# Reading a minibinder interface, one side chain at a time

The starting design is a helical minibinder of 68 residues that rests its third and fourth helices against the target, a molybdopterin dinucleotide-binding domain-containing protein from a Candidatus Lokiarchaeota archaeon.

Target sequence: MKMNLCTVRMIDNDQAREYAFGDEKSLKEKLAVGFINPQDFEEIGLVPSLNIKLTTEFGEVVLANKRDETIPKGTILVPISIWANQLTGVKNDELFYKGFAVDVVGTRDKILEFKDLINKIKKE

Starting binder: SLLNILIKILKDEKKLKKMSENQIQFVFNLAQEEIQEEMPKAKGKNGKKKKELIKLRKEIFEIMLEVF

Structure prediction before any mutation:
Amino acid sequence: MKMNLCTVRMIDNDQAREYAFGDEKSLKEKLAVGFINPQDFEEIGLVPSLNIKLTTEFGEVVLANKRDETIPKGTILVPISIWANQLTGVKNDELFYKGFAVDVVGTRDKILEFKDLINKIKKE
Amino acid sequence: SLLNILIKILKDEKKLKKMSENQIQFVFNLAQEEIQEEMPKAKGKNGKKKKELIKLRKEIFEIMLEVF
Repeated sequence: MKMNLCTVRMIDNDQAREYAFGDEKSLKEKLAVGFINPQDFEEIGLVPSLNIKLTTEFGEVVLANKRDETIPKGTILVPISIWANQLTGVKNDELFYKGFAVDVVGTRDKILEFKDLINKIKKE
Repeated sequence: SLLNILIKILKDEKKLKKMSENQIQFVFNLAQEEIQEEMPKAKGKNGKKKKELIKLRKEIFEIMLEVF
């Protein structure tokens, strides 16, 4: 399904202190996620156990999905992260990081861990 | 600025070796957030400030590939 991609700041001051001083939580669980409207969730044919594959002209990535009624229909919100960076890029000296087309489909593919994603990028 | 501090941390191999994987990833993420926050405010001549931010974004990404 074609959607509008927005990458957003998700880390606030309290979260910043937790990540700076804690090493018990995975940033993957907080950041490798796409937030979507429940109507779009159903239109894509998602279930809670399915991941989503996002594709833009700059690349592709597999994320978890979370339903959020506050997300406008037709928009997917993705936290700024190394996962989100796979969807972003530079064209004509302009950074594309929000307000552009993304294809979203359900997938059984796994979400790469941070190191596995880095290693994949190194092999490209 | 906060961005300058974050970049200093990412370029300091001795500091990075003392940090956990999650802490390094967090500093990288925060630097990216600062760059994206600064992008719409960039009002340099001939887009110079925007180009500097794009170059900086590329630099921090390349640092992550080197560190990991």

The binder's third helix runs from the target's Tyr19 and Leu27, past Ile80 and Arg9, to Tyr97. Its fourth helix passes target Thr88 and Leu95 and ends beside the target's last helix, around Ile118 and Lys122.

All the structures and binding outcomes here come from a model, not from measurement. Each round mutates the baseline, the best design so far, and is compared with it. Mutations carry forward only when they improve on it.

## Along the third helix

Round 1. What happens with Glu33Leu and Glu34Gln in the binder?

Result: Predicted binding is weaker. Both glutamates form salt bridges with target Arg9, which neither neutral replacement can do. Losing that attraction may be the cause, but the model cannot place this variant reliably, so its contacts are unknown.

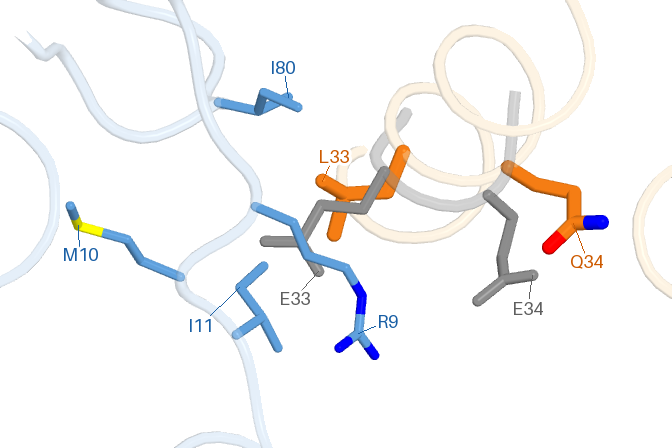
Glu33Leu and Glu34Gln by target Arg9, Met10, Ile11 and Ile80, with old side chains gray, new ones orange and target residues blue. Throughout, dashed lines are the polar contacts of just the one model drawn; the text counts only contacts that most of the models share.

Round 2. How do Glu21Asp and Phe26Met fare?

Result: The design is more likely to bind, by the model, and becomes the baseline. Asp21 keeps the salt bridge to target Lys115. Met26 retains target Ala16 and Tyr19, trading Ala20 for Ile11 and Leu27. A flexible chain may fit this hydrophobic patch better than a ring, though either mutation could be responsible.

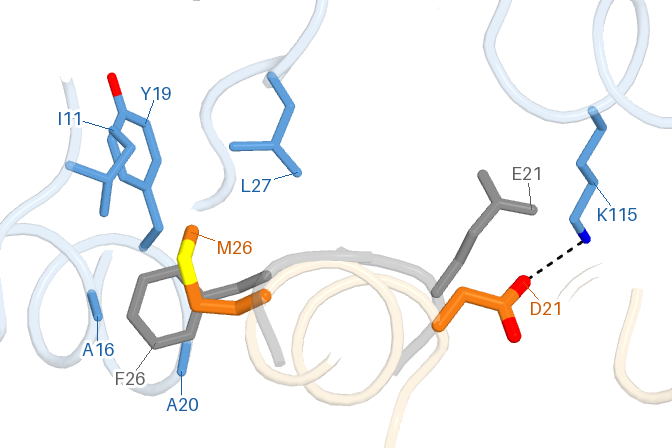
Phe26Met and Glu21Asp with target Ile11, Ala16, Tyr19, Leu27 and Lys115.

Round 3. What does Gln32Met do?

Result: Predicted binding is stronger, so Met32 is carried forward. The glutamine's hydrogen bond to target Asn85 disappears, and methionine only grazes that residue and Ile80. These contacts do not explain the gain.

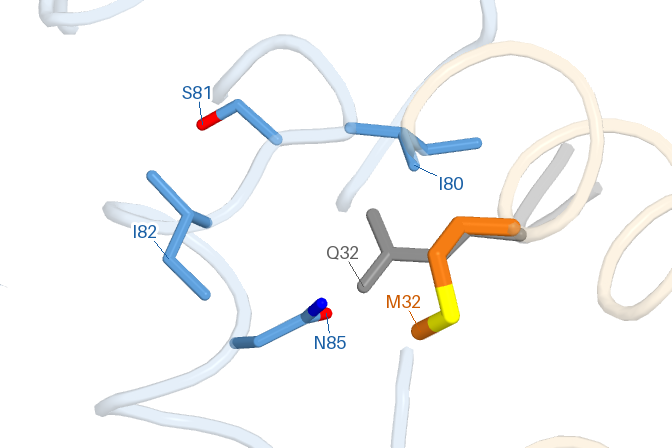
Gln32Met near target Ile80 and Asn85.

Round 4. Does Lys41Arg make a difference?

Result: Predicted binding is about the same, and Lys41 stays. Both side chains are positively charged, and neither makes lasting contact with the target.

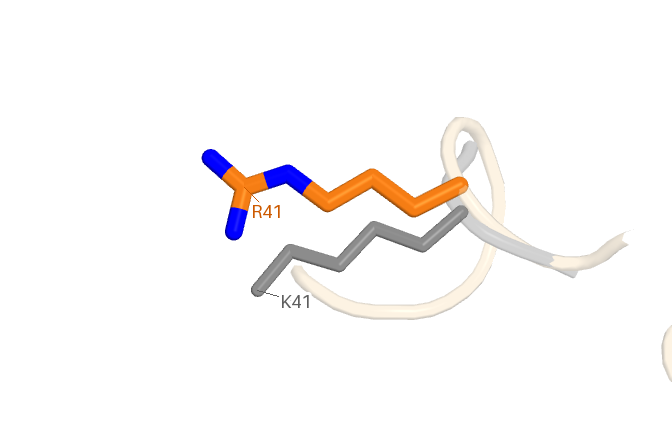
Lys41Arg, with no target residue near enough to draw.

Round 5. How does the binder take Gln36His?

Result: It is far less likely to bind, by the model. Histidine still lies against target Ile80 and Tyr97, but loses glutamine's hydrogen bond to Thr7. Elsewhere, binder Asn22 meets target Asp23 while binder Leu65 leaves Ile118. The ring may be costly because it gives up a polar bond without adding packing here.

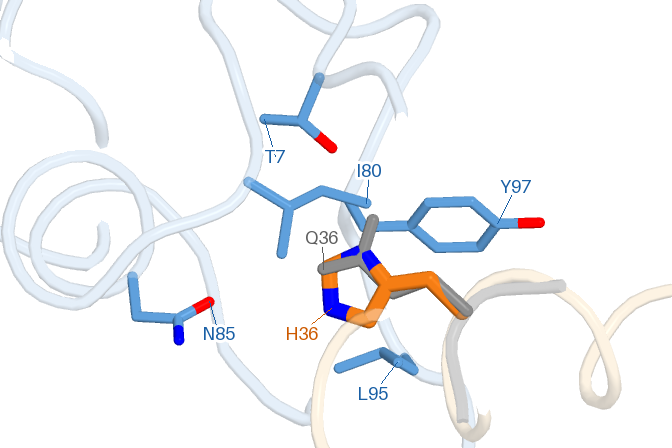
Gln36His among target Thr7, Ile80 and Tyr97.

Round 6. What about Asn22Ile with Gln36Phe?

Result: Predicted binding hardly changes, and the baseline stands. Phe36 also lacks the hydrogen bond, but extends its packing to target Thr7, Thr88 and Leu95. Ile22 settles against target Ser26 and Leu27, where asparagine only brushed Tyr19 and Glu24. Added hydrophobic contact at either position may offset the missing bond.

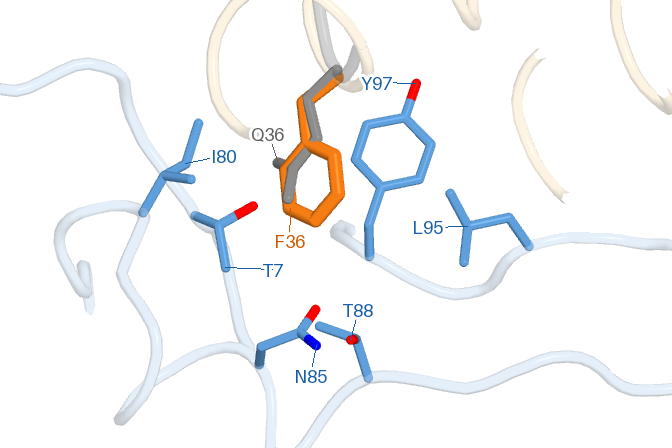
Gln36Phe with target Thr7, Ile80, Thr88, Leu95 and Tyr97.

Round 7. Where do Met26Phe and Glu34Asp lead?

Result: They weaken predicted binding. The restored Phe26 touches target Ala20 in place of Leu27, and the shorter Asp34 loses the salt bridge to Arg9. Binder Glu33 also loses its hydrogen bonds to the backbone of target Met10 and Ile11. Either mutation could be disturbing this stretch.

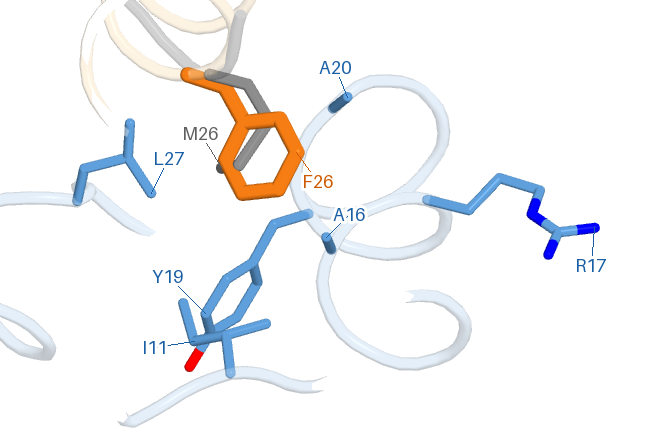
Met26Phe beside target Ile11, Ala16, Tyr19, Ala20 and Leu27.

## The Arg9 loop and the fourth helix

Round 8. What follows from Glu33Gln and Phe61Asn?

Result: Predicted binding is stronger, and both join the baseline. Gln33 keeps the backbone hydrogen bonds to target Met10 and Ile11, while binder Glu37 picks up a salt bridge to Arg9 as position 33 loses its own. Asn61 exchanges packing on target Ile82 and Ile121 for a hydrogen bond to Asn85, and binder Arg57 gains one to the backbone of target Thr88. This polar network may be the benefit, though the round cannot separate the mutations.

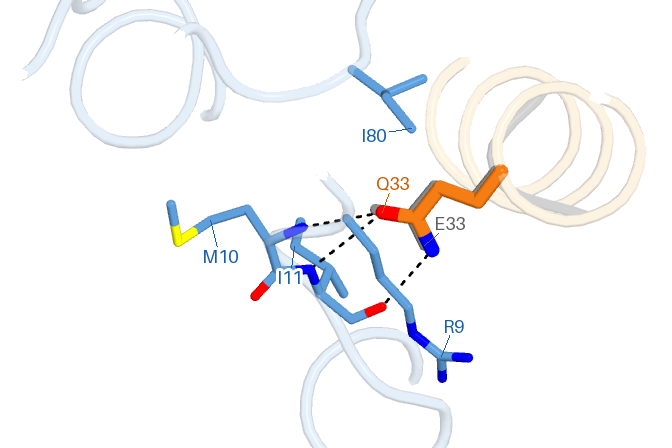
Glu33Gln with target Arg9, Met10, Ile11 and Ile80.

Round 9. How do Phe28Tyr and Arg57Glu play out?

Result: Predicted binding is much weaker. Tyr28 rests on target Ile82 just as phenylalanine does. Glu57 still touches target Leu95 but loses arginine's hydrogen bonds to Asn85 and Thr88. That makes position 57 the likelier culprit, since a carboxylate cannot replace arginine as a hydrogen-bond donor.

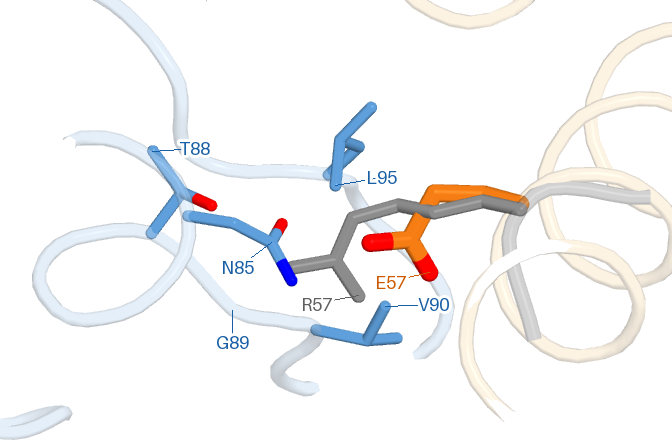
Arg57Glu near target Asn85, Thr88 and Leu95.

Round 10. What is the effect of Gln33Val and Glu37Tyr?

Result: By the model, this variant is less likely to bind. Val33 retains contact with target Arg9 and Ile80, but its side chain cannot hydrogen-bond to the loop's backbone. Tyr37 gives up the Arg9 salt bridge and finds no stable partner. Both losses plausibly contribute.

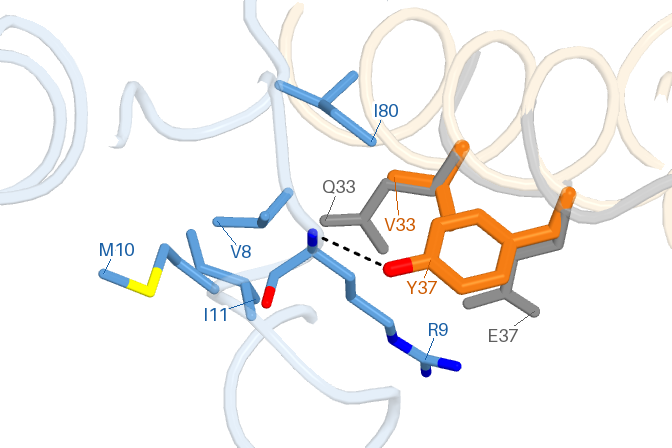
Gln33Val and Glu37Tyr by target Arg9, Met10, Ile11 and Ile80.

Round 11. And Gln25Glu with Arg57Val?

Result: Predicted binding is far weaker. Glu25 keeps glutamine's contacts with target Leu27 and Phe114, but brings a charge to that oily surface. Val57 holds on to target Leu95 and loses the bonds to Asn85 and Thr88. The parallel with round 9 suggests that arginine's bonds matter, although Glu25 may share the blame.

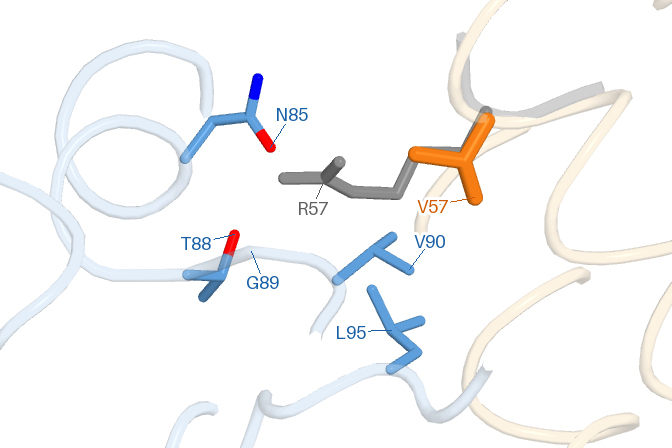
Arg57Val near target Asn85, Thr88 and Leu95.

Round 12. What comes of Leu65Trp?

Result: The model makes the design less likely to bind. Leucine nestles against target Ile118, Ile121 and Lys122, whereas tryptophan keeps only Lys122, including the backbone hydrogen bond. Binder Met64 also leaves target Phe114. The large ring probably fits poorly against this helix.

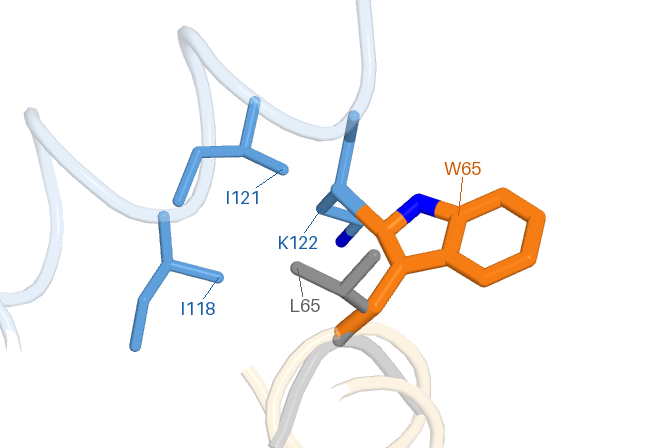
Leu65Trp against target Ile118, Ile121 and Lys122.

Round 13. What if Gln33Glu is made alone?

Result: Predicted binding is essentially unchanged, so Gln33 remains. Glutamate restores the salt bridge to target Arg9 and keeps the backbone bonds to Met10 and Ile11, suggesting that those bonds count for more than the charge. Because this undoes half of round 8 at no clear cost, Phe61Asn probably supplied that gain.

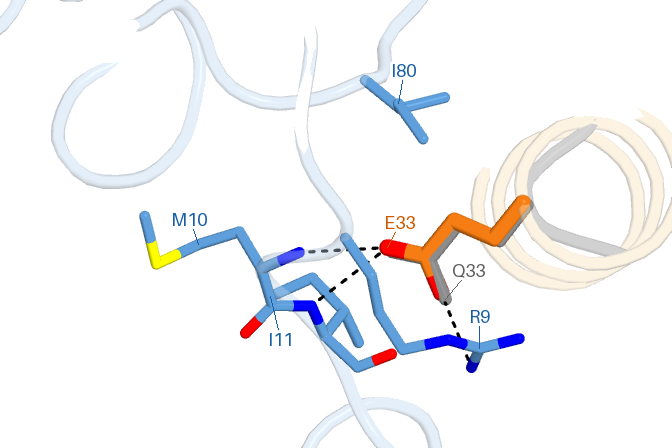
Gln33Glu with target Arg9, Met10, Ile11 and Ile80.

Round 14. How does the design respond to Arg57Lys and Leu65Val?

Result: It is much less likely to bind, according to the model. Lys57 preserves the charge and the hydrogen bonds to target Asn85 and Thr88, except the one to Thr88's backbone. The smaller Val65 loses target Ile118 and the backbone bond to Lys122. Arginine's broad tip and leucine's reach may both matter, but their shares are unknown.

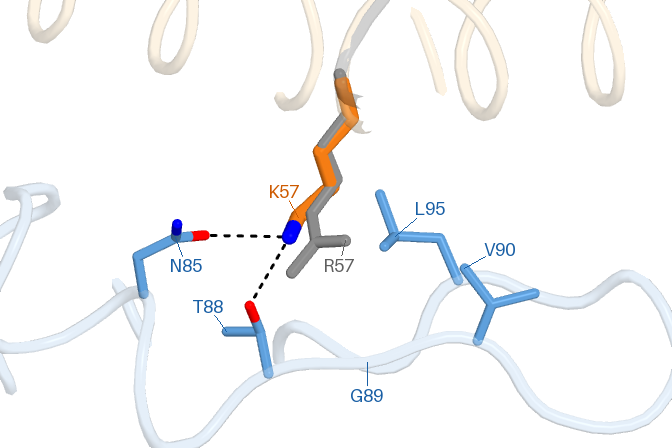
Arg57Lys near target Asn85, Thr88 and Leu95.

Round 15. What do Leu2Thr and Gln33Arg bring?

Result: Predicted binding comes out weaker. Position 2 goes from skimming target Asn13 to having no persistent contact. Arg33 loses the backbone bonds to target Met10 and Ile11 and puts a positive charge beside Arg9. Those changes probably outweigh binder Asn29's new contacts with target Ser81 and Ile82.

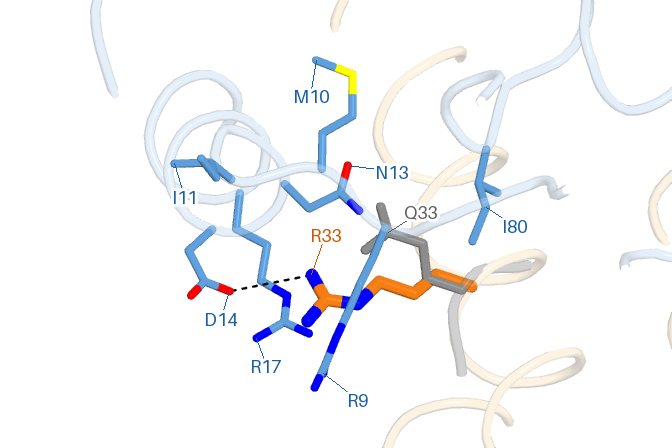
Gln33Arg beside target Arg9, Met10, Ile11 and Ile80.

Round 16. How does Gln33Glu behave alongside Glu37Lys?

Result: The pair is less likely to bind, by the model. Glu33 forms a salt bridge with target Arg9 but now lacks its bonds to the loop's backbone, and Lys37 loses glutamate's bridge to Arg9. Since Gln33Glu alone is neutral, the charge reversal at 37 is the likely cause.

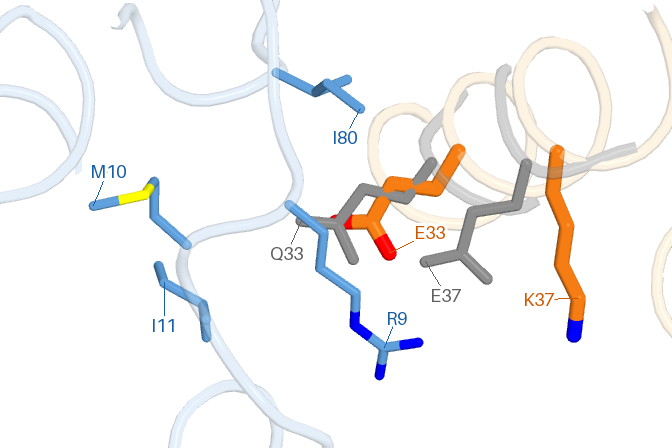
Gln33Glu and Glu37Lys by target Arg9, Met10, Ile11 and Ile80.

## The patch around Leu27 and Phe114

Round 17. What happens with Asn22Leu and Gln25Leu?

Result: Predicted binding is stronger, and both are kept. Asn22 touches target Leu27 in the baseline, while Leu22 lies against Ala20, Asp23, Glu24 and Phe114. Leu25 keeps target Leu27 and Phe114 and adds Ile82. Covering this largely hydrophobic patch with leucines instead of amides plausibly helps, though neither mutation is tested alone.

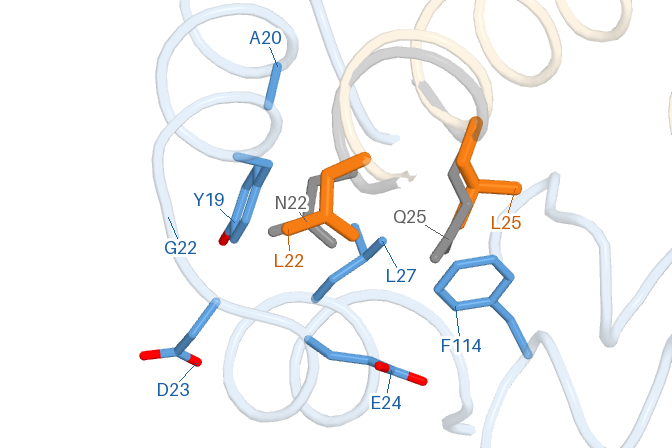
Asn22Leu and Gln25Leu among target Ala20, Asp23, Glu24, Leu27 and Phe114.

## What this target wants

The best design overall comes from round 17 and carries Glu21Asp, Asn22Leu, Gln25Leu, Phe26Met, Gln32Met, Glu33Gln and Phe61Asn. Its predicted binding is far stronger than the starting design's, and the model is confident in its interface.

Final binder: SLLNILIKILKDEKKLKKMSDLQILMVFNLAMQEIQEEMPKAKGKNGKKKKELIKLRKEINEIMLEVF

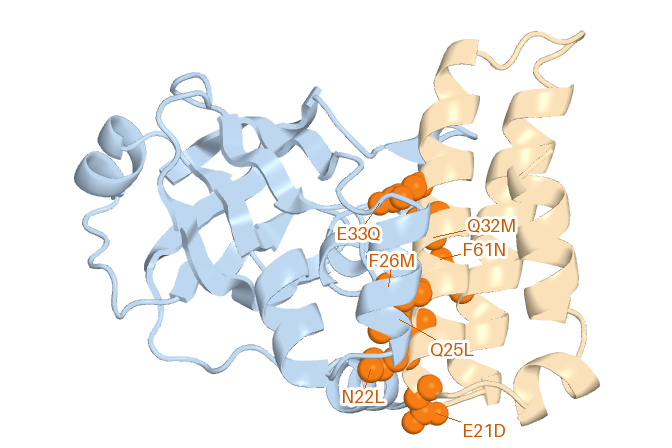
The final complex, with the target pale blue, the binder pale orange and side chains that differ from the start as orange spheres.

The predictions favor flexible hydrophobic side chains early in the binder's third helix: Leu22, Leu25 and Met26 over target Tyr19, Leu27 and Phe114, with Asp21 pairing with target Lys115 at the edge. Further along, they favor methionine at 32 beside target Ile80, glutamine or glutamate at 33 to bond with the loop's backbone, and glutamates at 34 and 37 facing target Arg9. Gln36 bonds to target Thr7; phenylalanine is tolerated there, at least alongside Ile22.

On the fourth helix, the model prefers Arg57 and Asn61 donating or sharing hydrogen bonds around target Asn85 and Thr88, and leucine at 65 against the target's last helix. Every variant lacking Arg57 has much weaker predicted binding, though each also carries a second mutation.

The predictions argue against replacing that arginine, putting histidine at 36 or tryptophan at 65, and stripping the acids from around target Arg9 or facing it with positive charge.